Biochemist: The target is the FKBP-type PPIase domain of mouse peptidyl-prolyl cis-trans isomerase FKBP7.

Its sequence is: GDLLNAHYDGYLAKDGSKFYCSRTQDEGHPKWFVLGVGHVIKGLDIAMMDMCPGEKRKVIIPPSFAYGKEGYAEGKIPPNATLMFEIELYAVT

The starting minibinder is: SMLMKFLKKLKKIIRGVAIQYANGQSPEMVADILRVLLRKGQRLGMSLDEFFDFVKTIDSSKKFNKLVKKIKKILKNQ

Co-folded model of the target and the binder:
Amino acid sequence: GDLLNAHYDGYLAKDGSKFYCSRTQDEGHPKWFVLGVGHVIKGLDIAMMDMCPGEKRKVIIPPSFAYGKEGYAEGKIPPNATLMFEIELYAVT
Amino acid sequence: SMLMKFLKKLKKIIRGVAIQYANGQSPEMVADILRVLLRKGQRLGMSLDEFFDFVKTIDSSKKFNKLVKKIKKILKNQ
């Protein structure tokens, strides 16, 4: 349960369309969340486990570590979607 | 001192979390964050009451501080 501070932006891997942007939220401040307890999707938990503060990383997340067969947000993320996230980690507390 | 460094960090985090809550972050996520921060403060010698007394001074939002008071009560009973 480390407390992380990060920006992350999400894209559908199929067509590159952006479905999530942390940078346009909360007056541009990076997000605070707890790692490993479901505050973010499983693929993001796994990717961030071994990141260091200051690190930027692009990750491809299969649907089983994302939103699976259900998708999310009434089809904004369709069923069985592979995602790509761009992550910038600012702090581990 | 380590406590002073923690308190400075705590201010920054709570201000960010208050903004996130105002923008729709769930009360459960806020509680999870406060639980982690409470444990860290306790390792540095803060009591539960001291921790939450400090947190109440950081943000002026009545809505957020009402949630913090509720979370304190829940964590005190665990």

Structural biologist: Every structure and effect here is a computed prediction, with no experimental confirmation.

Biochemist: After V17L, N23Y, M29L and V36H, does the binder attach better than before?

Structural biologist: No, it is predicted to attach less well, so the starting design remains our reference. In binder helix 1, L17 only grazes target W32, where valine packs against it, and Y23 trades a hydrogen bond to target D26 for one to E27. In helix 2, L29 still meets target H39, while H36 leaves target V34 for G1, D2 and L3. No single mutation can take the blame.

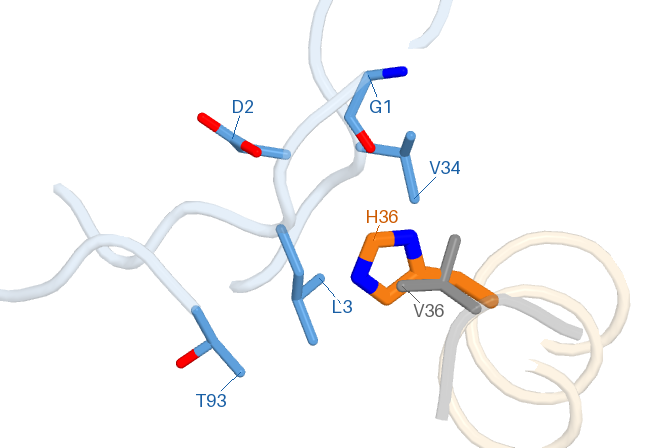
V36H near target G1, D2, L3, V34 and T93, with the old side chain gray, the new one orange and target residues blue. Throughout, dashed lines are the polar contacts of just the one model drawn; the text counts only contacts that most of the models share.

Biochemist: My colleague wonders whether the D32A candidate binds more poorly or more strongly than the reference.

Structural biologist: More poorly, by prediction. D32, in binder helix 2, lies against target H39 and hydrogen-bonds to it. Alanine gives up both interactions and touches target V34 instead, apparently a poor exchange for a polar partner to the histidine.

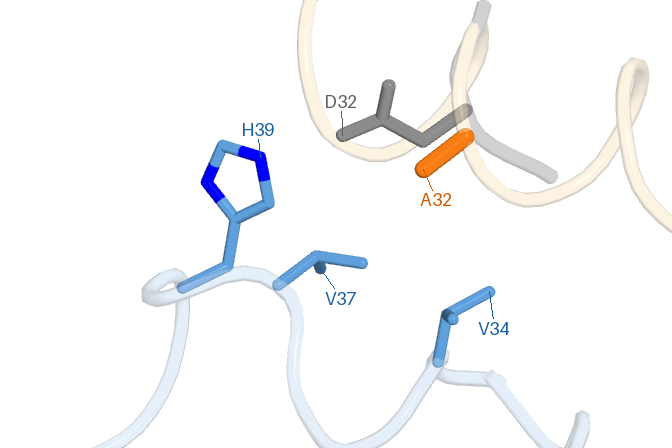
D32A with target V34, V37 and H39.

Biochemist: What happens to binding when the binder carries G16E?

Structural biologist: Predicted binding improves, and this becomes the reference. Glycine in binder helix 1 hardly reaches target W32, whereas glutamate hydrogen-bonds to it and rests against target H29. Binder I33 also gains contact with that tryptophan. The new side chain probably fills unused space while offering an acceptor to the indole NH.

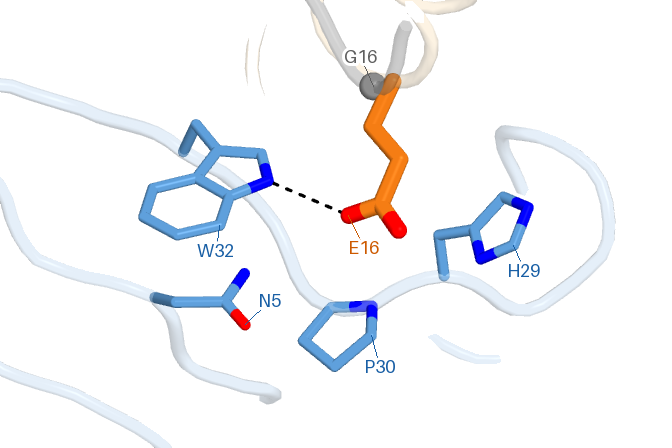
G16E with target N5, H29, P30 and W32.

Biochemist: In what direction, if any, does L37Y move binding?

Structural biologist: Sharply downward in the prediction. Leucine in binder helix 2 sits against target L3, and tyrosine keeps that contact and adds target T93. The contacts alone don't explain the drop, though the large, rigid ring may fit poorly.

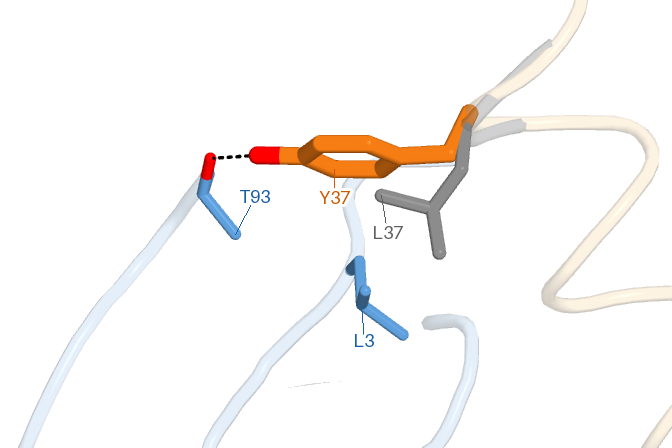
L37Y beside target L3 and T93.

Biochemist: Does the binder attach better after I19E?

Structural biologist: No, it is expected to attach less well. Isoleucine in binder helix 1 leans on target D26. Glutamate gains a hydrogen bond to target H29, but brings negative charge close to target D26 and E27, and binder Q20 loses contact with that aspartate. Repulsion plausibly outweighs the gain.

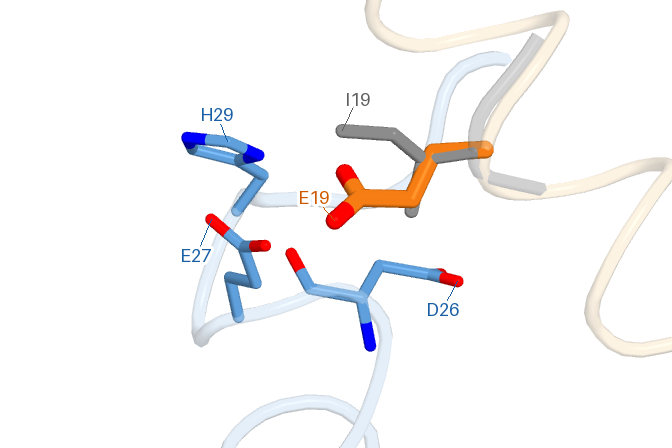
I19E with target D26, E27 and H29.

Biochemist: Does the candidate with K9L and I19N bind more poorly than the reference, more strongly or comparably?

Structural biologist: It is predicted to bind more poorly. Both sites are in binder helix 1. Position 9 only brushes target T93 either way. N19 keeps contact with target D26, but binder Q20 again loses it. Since asparagine is neutral, isoleucine's shape or nonpolar surface may matter too, although this pair doesn't isolate it.

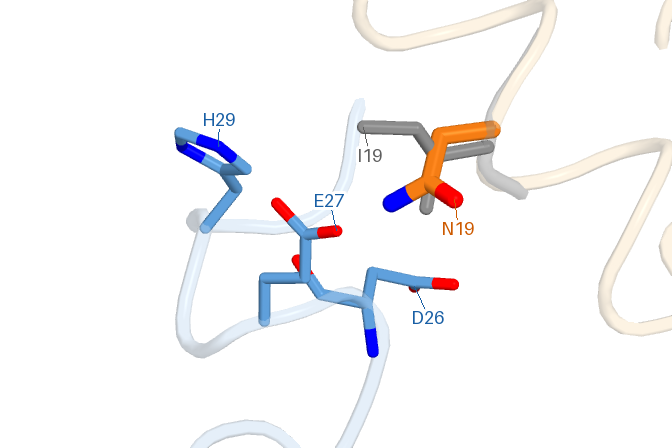
I19N with target D26, E27 and H29.

Biochemist: What happens with Q25I?

Structural biologist: Modelled binding improves, so Q25I joins G16E in the reference. Glutamine in this binder loop skims target W32, and isoleucine has no lasting target contact. The contacts don't account for the gain.

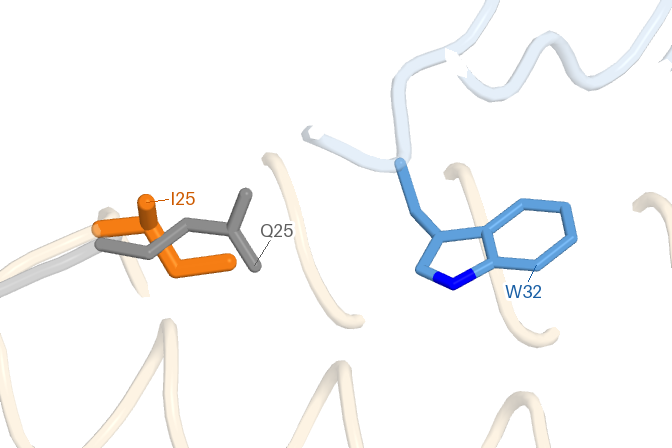
Q25I with target W32.

Biochemist: Which way, if any, do Q20Y, M29A, R39L and K40D move binding?

Structural biologist: Far downward, with no reliable bound arrangement predicted. In the reference, Q20 of binder helix 1 touches target D26, K31 and W32 and hydrogen-bonds to the W32 backbone. In binder helix 2, M29 meets target H39, K40 meets target T93, and R39 has no regular partner. Several contact sites change together, so the cause is unresolved.

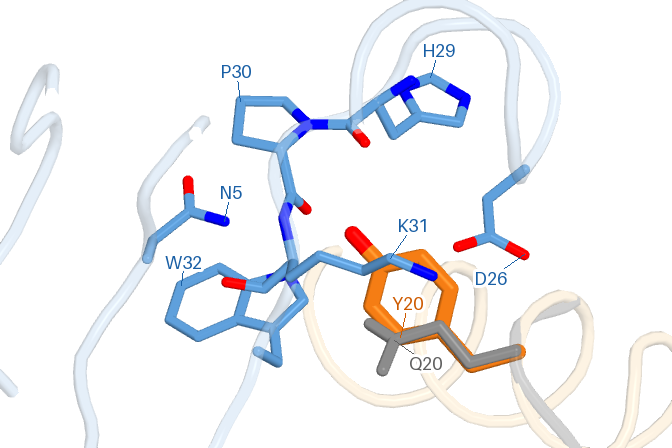
Q20Y laid onto the earlier design's pose, near target D26, K31 and W32.

Biochemist: With I13S, M29S, V36Y and K40Q, does the binder attach better?

Structural biologist: No, it is predicted to attach far less well, and its placement is uncertain. In the reference, I13 of binder helix 1 covers target L3 and W32, while M29, V36 and K40 of helix 2 meet target H39, V34 and T93, respectively. The serines remove nonpolar surface and tyrosine adds bulk, which together may spoil the fit.

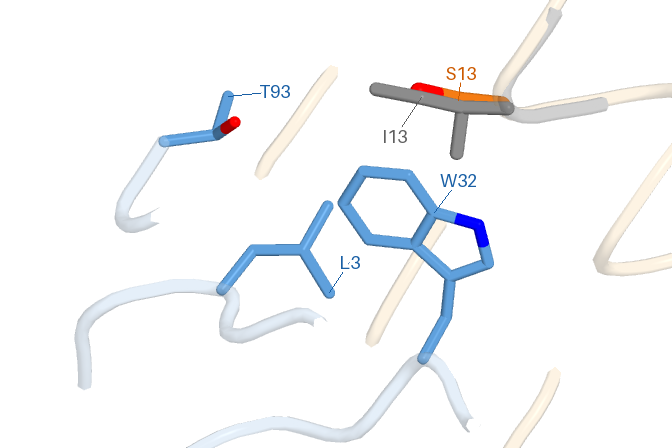
I13S laid onto the earlier design's pose, near target L3, W32 and T93.

Biochemist: My colleague asks about M29A alone. Is binding poorer, stronger or comparable?

Structural biologist: Computed binding is poorer. Alanine in binder helix 2 still touches target H39, but its methyl group presumably covers the ring less fully than the long methionine side chain does.

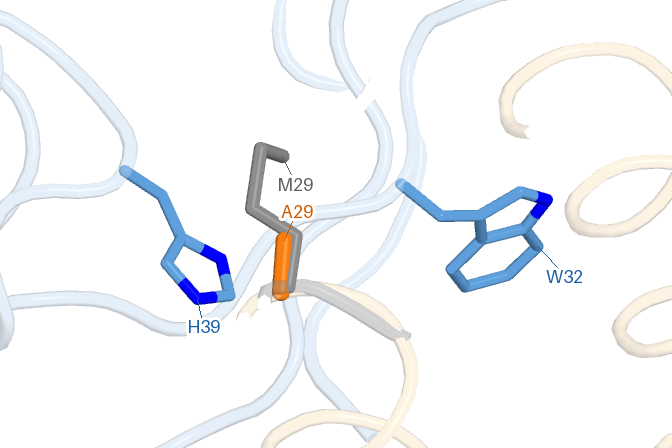
M29A with target W32 and H39.

Biochemist: What happens when the binder carries N65Q?

Structural biologist: Predicted binding stays about level, and the reference is unchanged. Neither amide at this site in binder helix 4 engages the target consistently, which fits a neutral result.

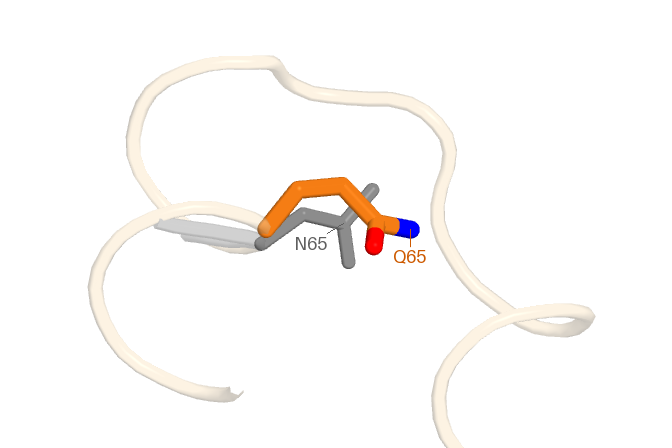
N65Q, with no target residue close enough to draw.

Biochemist: In what direction, if any, do K9L and M29A together move binding?

Structural biologist: It stays roughly put in the prediction, and neither mutation is kept. Binder A29 retains contact with target H39, while L9 brushes target T93, which the reference's lysine doesn't steadily reach. Because M29A alone is unfavorable against the same reference, K9L seems to compensate, though so faint a contact hardly explains how.

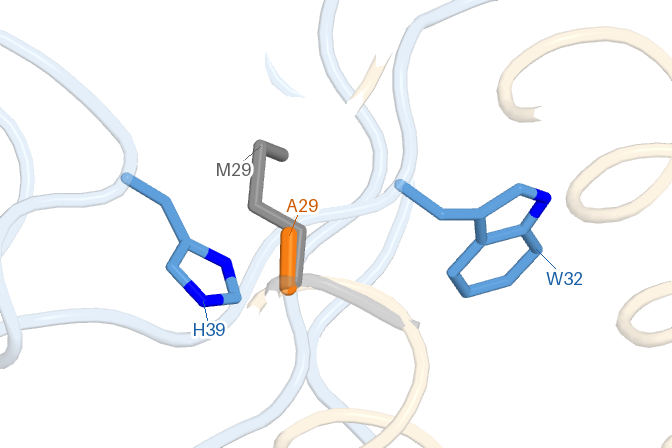
M29A beside target W32 and H39.

Biochemist: Does the binder attach better after Q20N?

Structural biologist: No, predicted attachment is far weaker, and no dependable docking emerges. Asparagine keeps the amide but is one methylene shorter. Binder Q20 probably needs its full reach to hydrogen-bond from helix 1 to the backbone of target W32 while lying against target D26 and K31. Even a conservative mutation can be costly when geometry matters.

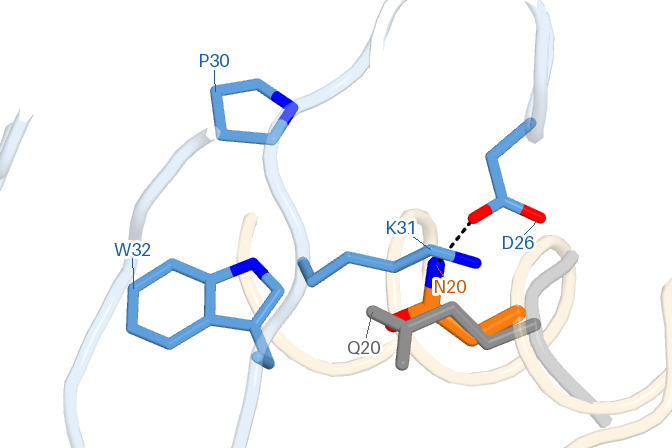
Q20N with target D26, P30, K31 and W32.

Biochemist: Does the candidate with K9L, S26T, E28K and K72R bind more poorly or more strongly?

Structural biologist: More strongly, by prediction, and all four enter the reference. Binder L9 lightly touches target T93, and binder K40 gains a hydrogen bond to that residue's backbone. Binder positions 26 in the loop, 28 in helix 2 and 72 in helix 4 have no persistent target contact before or after. K9L may contribute, but the credit belongs to the set.

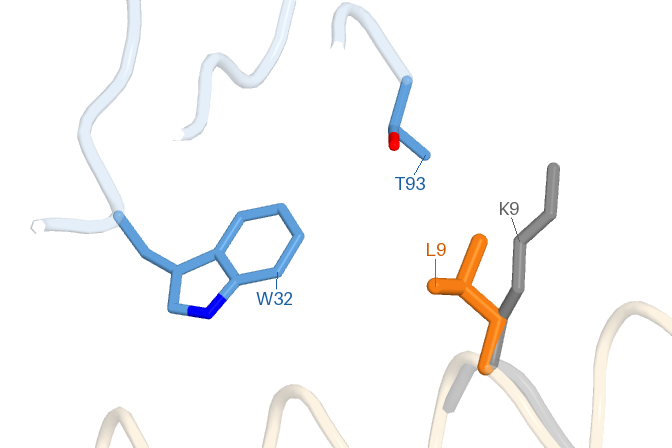
K9L with target W32 and T93.

Biochemist: What happens to binding with I33N?

Structural biologist: Predicted binding deteriorates greatly, leaving no trustworthy placement. I33, in binder helix 2, nestles against target L3. A polar amide is probably costly to bury beside that leucine, whose side chain offers no hydrogen bonds to replace those with water.

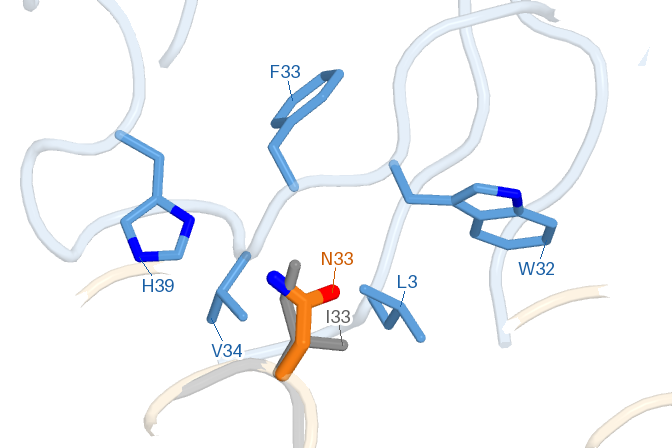
I33N laid onto the earlier design's pose, near target L3, W32 and V34.

Biochemist: Which way, if any, do L9Q and M29A move binding?

Structural biologist: Downward, according to the prediction. Binder Q9 loses the light touch on target T93, while A29 still meets target H39 with a smaller side chain. That agrees with the earlier cost of M29A, but leaves the share of L9Q unknown.

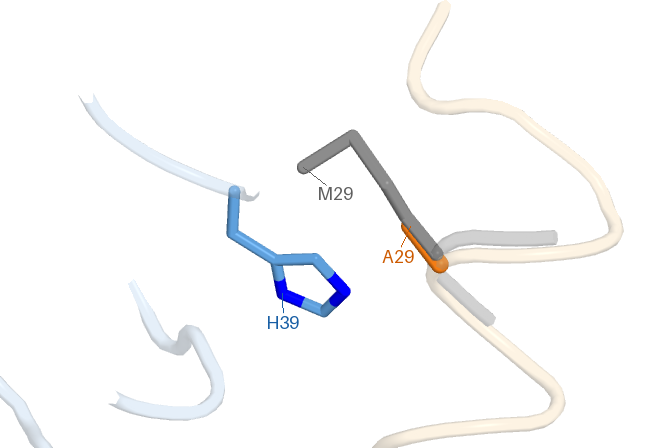
M29A beside target H39.

Biochemist: After L7K and L37M, does the binder attach better?

Structural biologist: Yes, it is predicted to attach better, and both are kept. Position 7 in binder helix 1 has no stable target contact either way. M37 in helix 2 holds on to target L3 and also reaches T93. Tyrosine reaches the same residues and fares badly, so a slim, flexible chain may fit more easily, although L7K could also contribute.

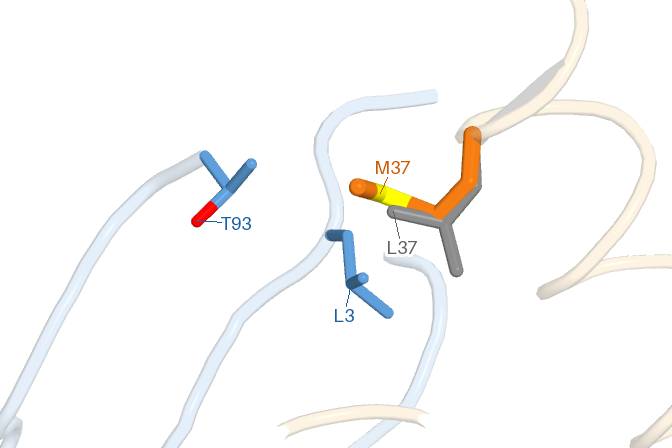
L37M beside target L3 and T93.

Biochemist: Which design is best overall?

Structural biologist: This last candidate, carrying L7K, K9L, G16E, Q25I, S26T, E28K, L37M and K72R. It is predicted to bind far better than the start, with a confidently modelled interface.

Its sequence is: SMLMKFKKLLKKIIREVAIQYANGITPKMVADILRVMLRKGQRLGMSLDEFFDFVKTIDSSKKFNKLVKKIRKILKNQ

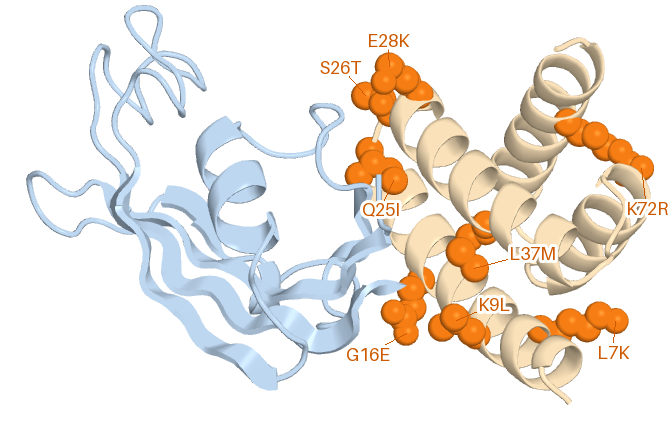
The whole final complex, with the target pale blue, the binder pale orange and side chains that differ from the start as orange spheres.

Biochemist: What does this target want from a binder?

Structural biologist: The predictions favor nonpolar cover for target L3, W32 and V34, supplied by binder I13, V17, I33, V36 and M37. Around that patch they favor well-placed polar groups: binder Q20 bonding to the backbone of target W32, E16 to its side chain, D32 to target H39 and N23 to target D26. A long side chain at binder position 29 suits target H39, and binder K40 meets target T93. Single mutations support E16, I19, Q20, M29, D32 and I33 most directly, along with I25 in the binder loop, whose benefit is unexplained.

On the binder, the predictions argue against shortening Q20, making I33 polar, placing tyrosine at 37, or trimming M29 or D32 to alanine. Acidic residues are favored at 16 and 32, where they find hydrogen-bond partners, but position 19, beside target D26 and E27, is better left nonpolar.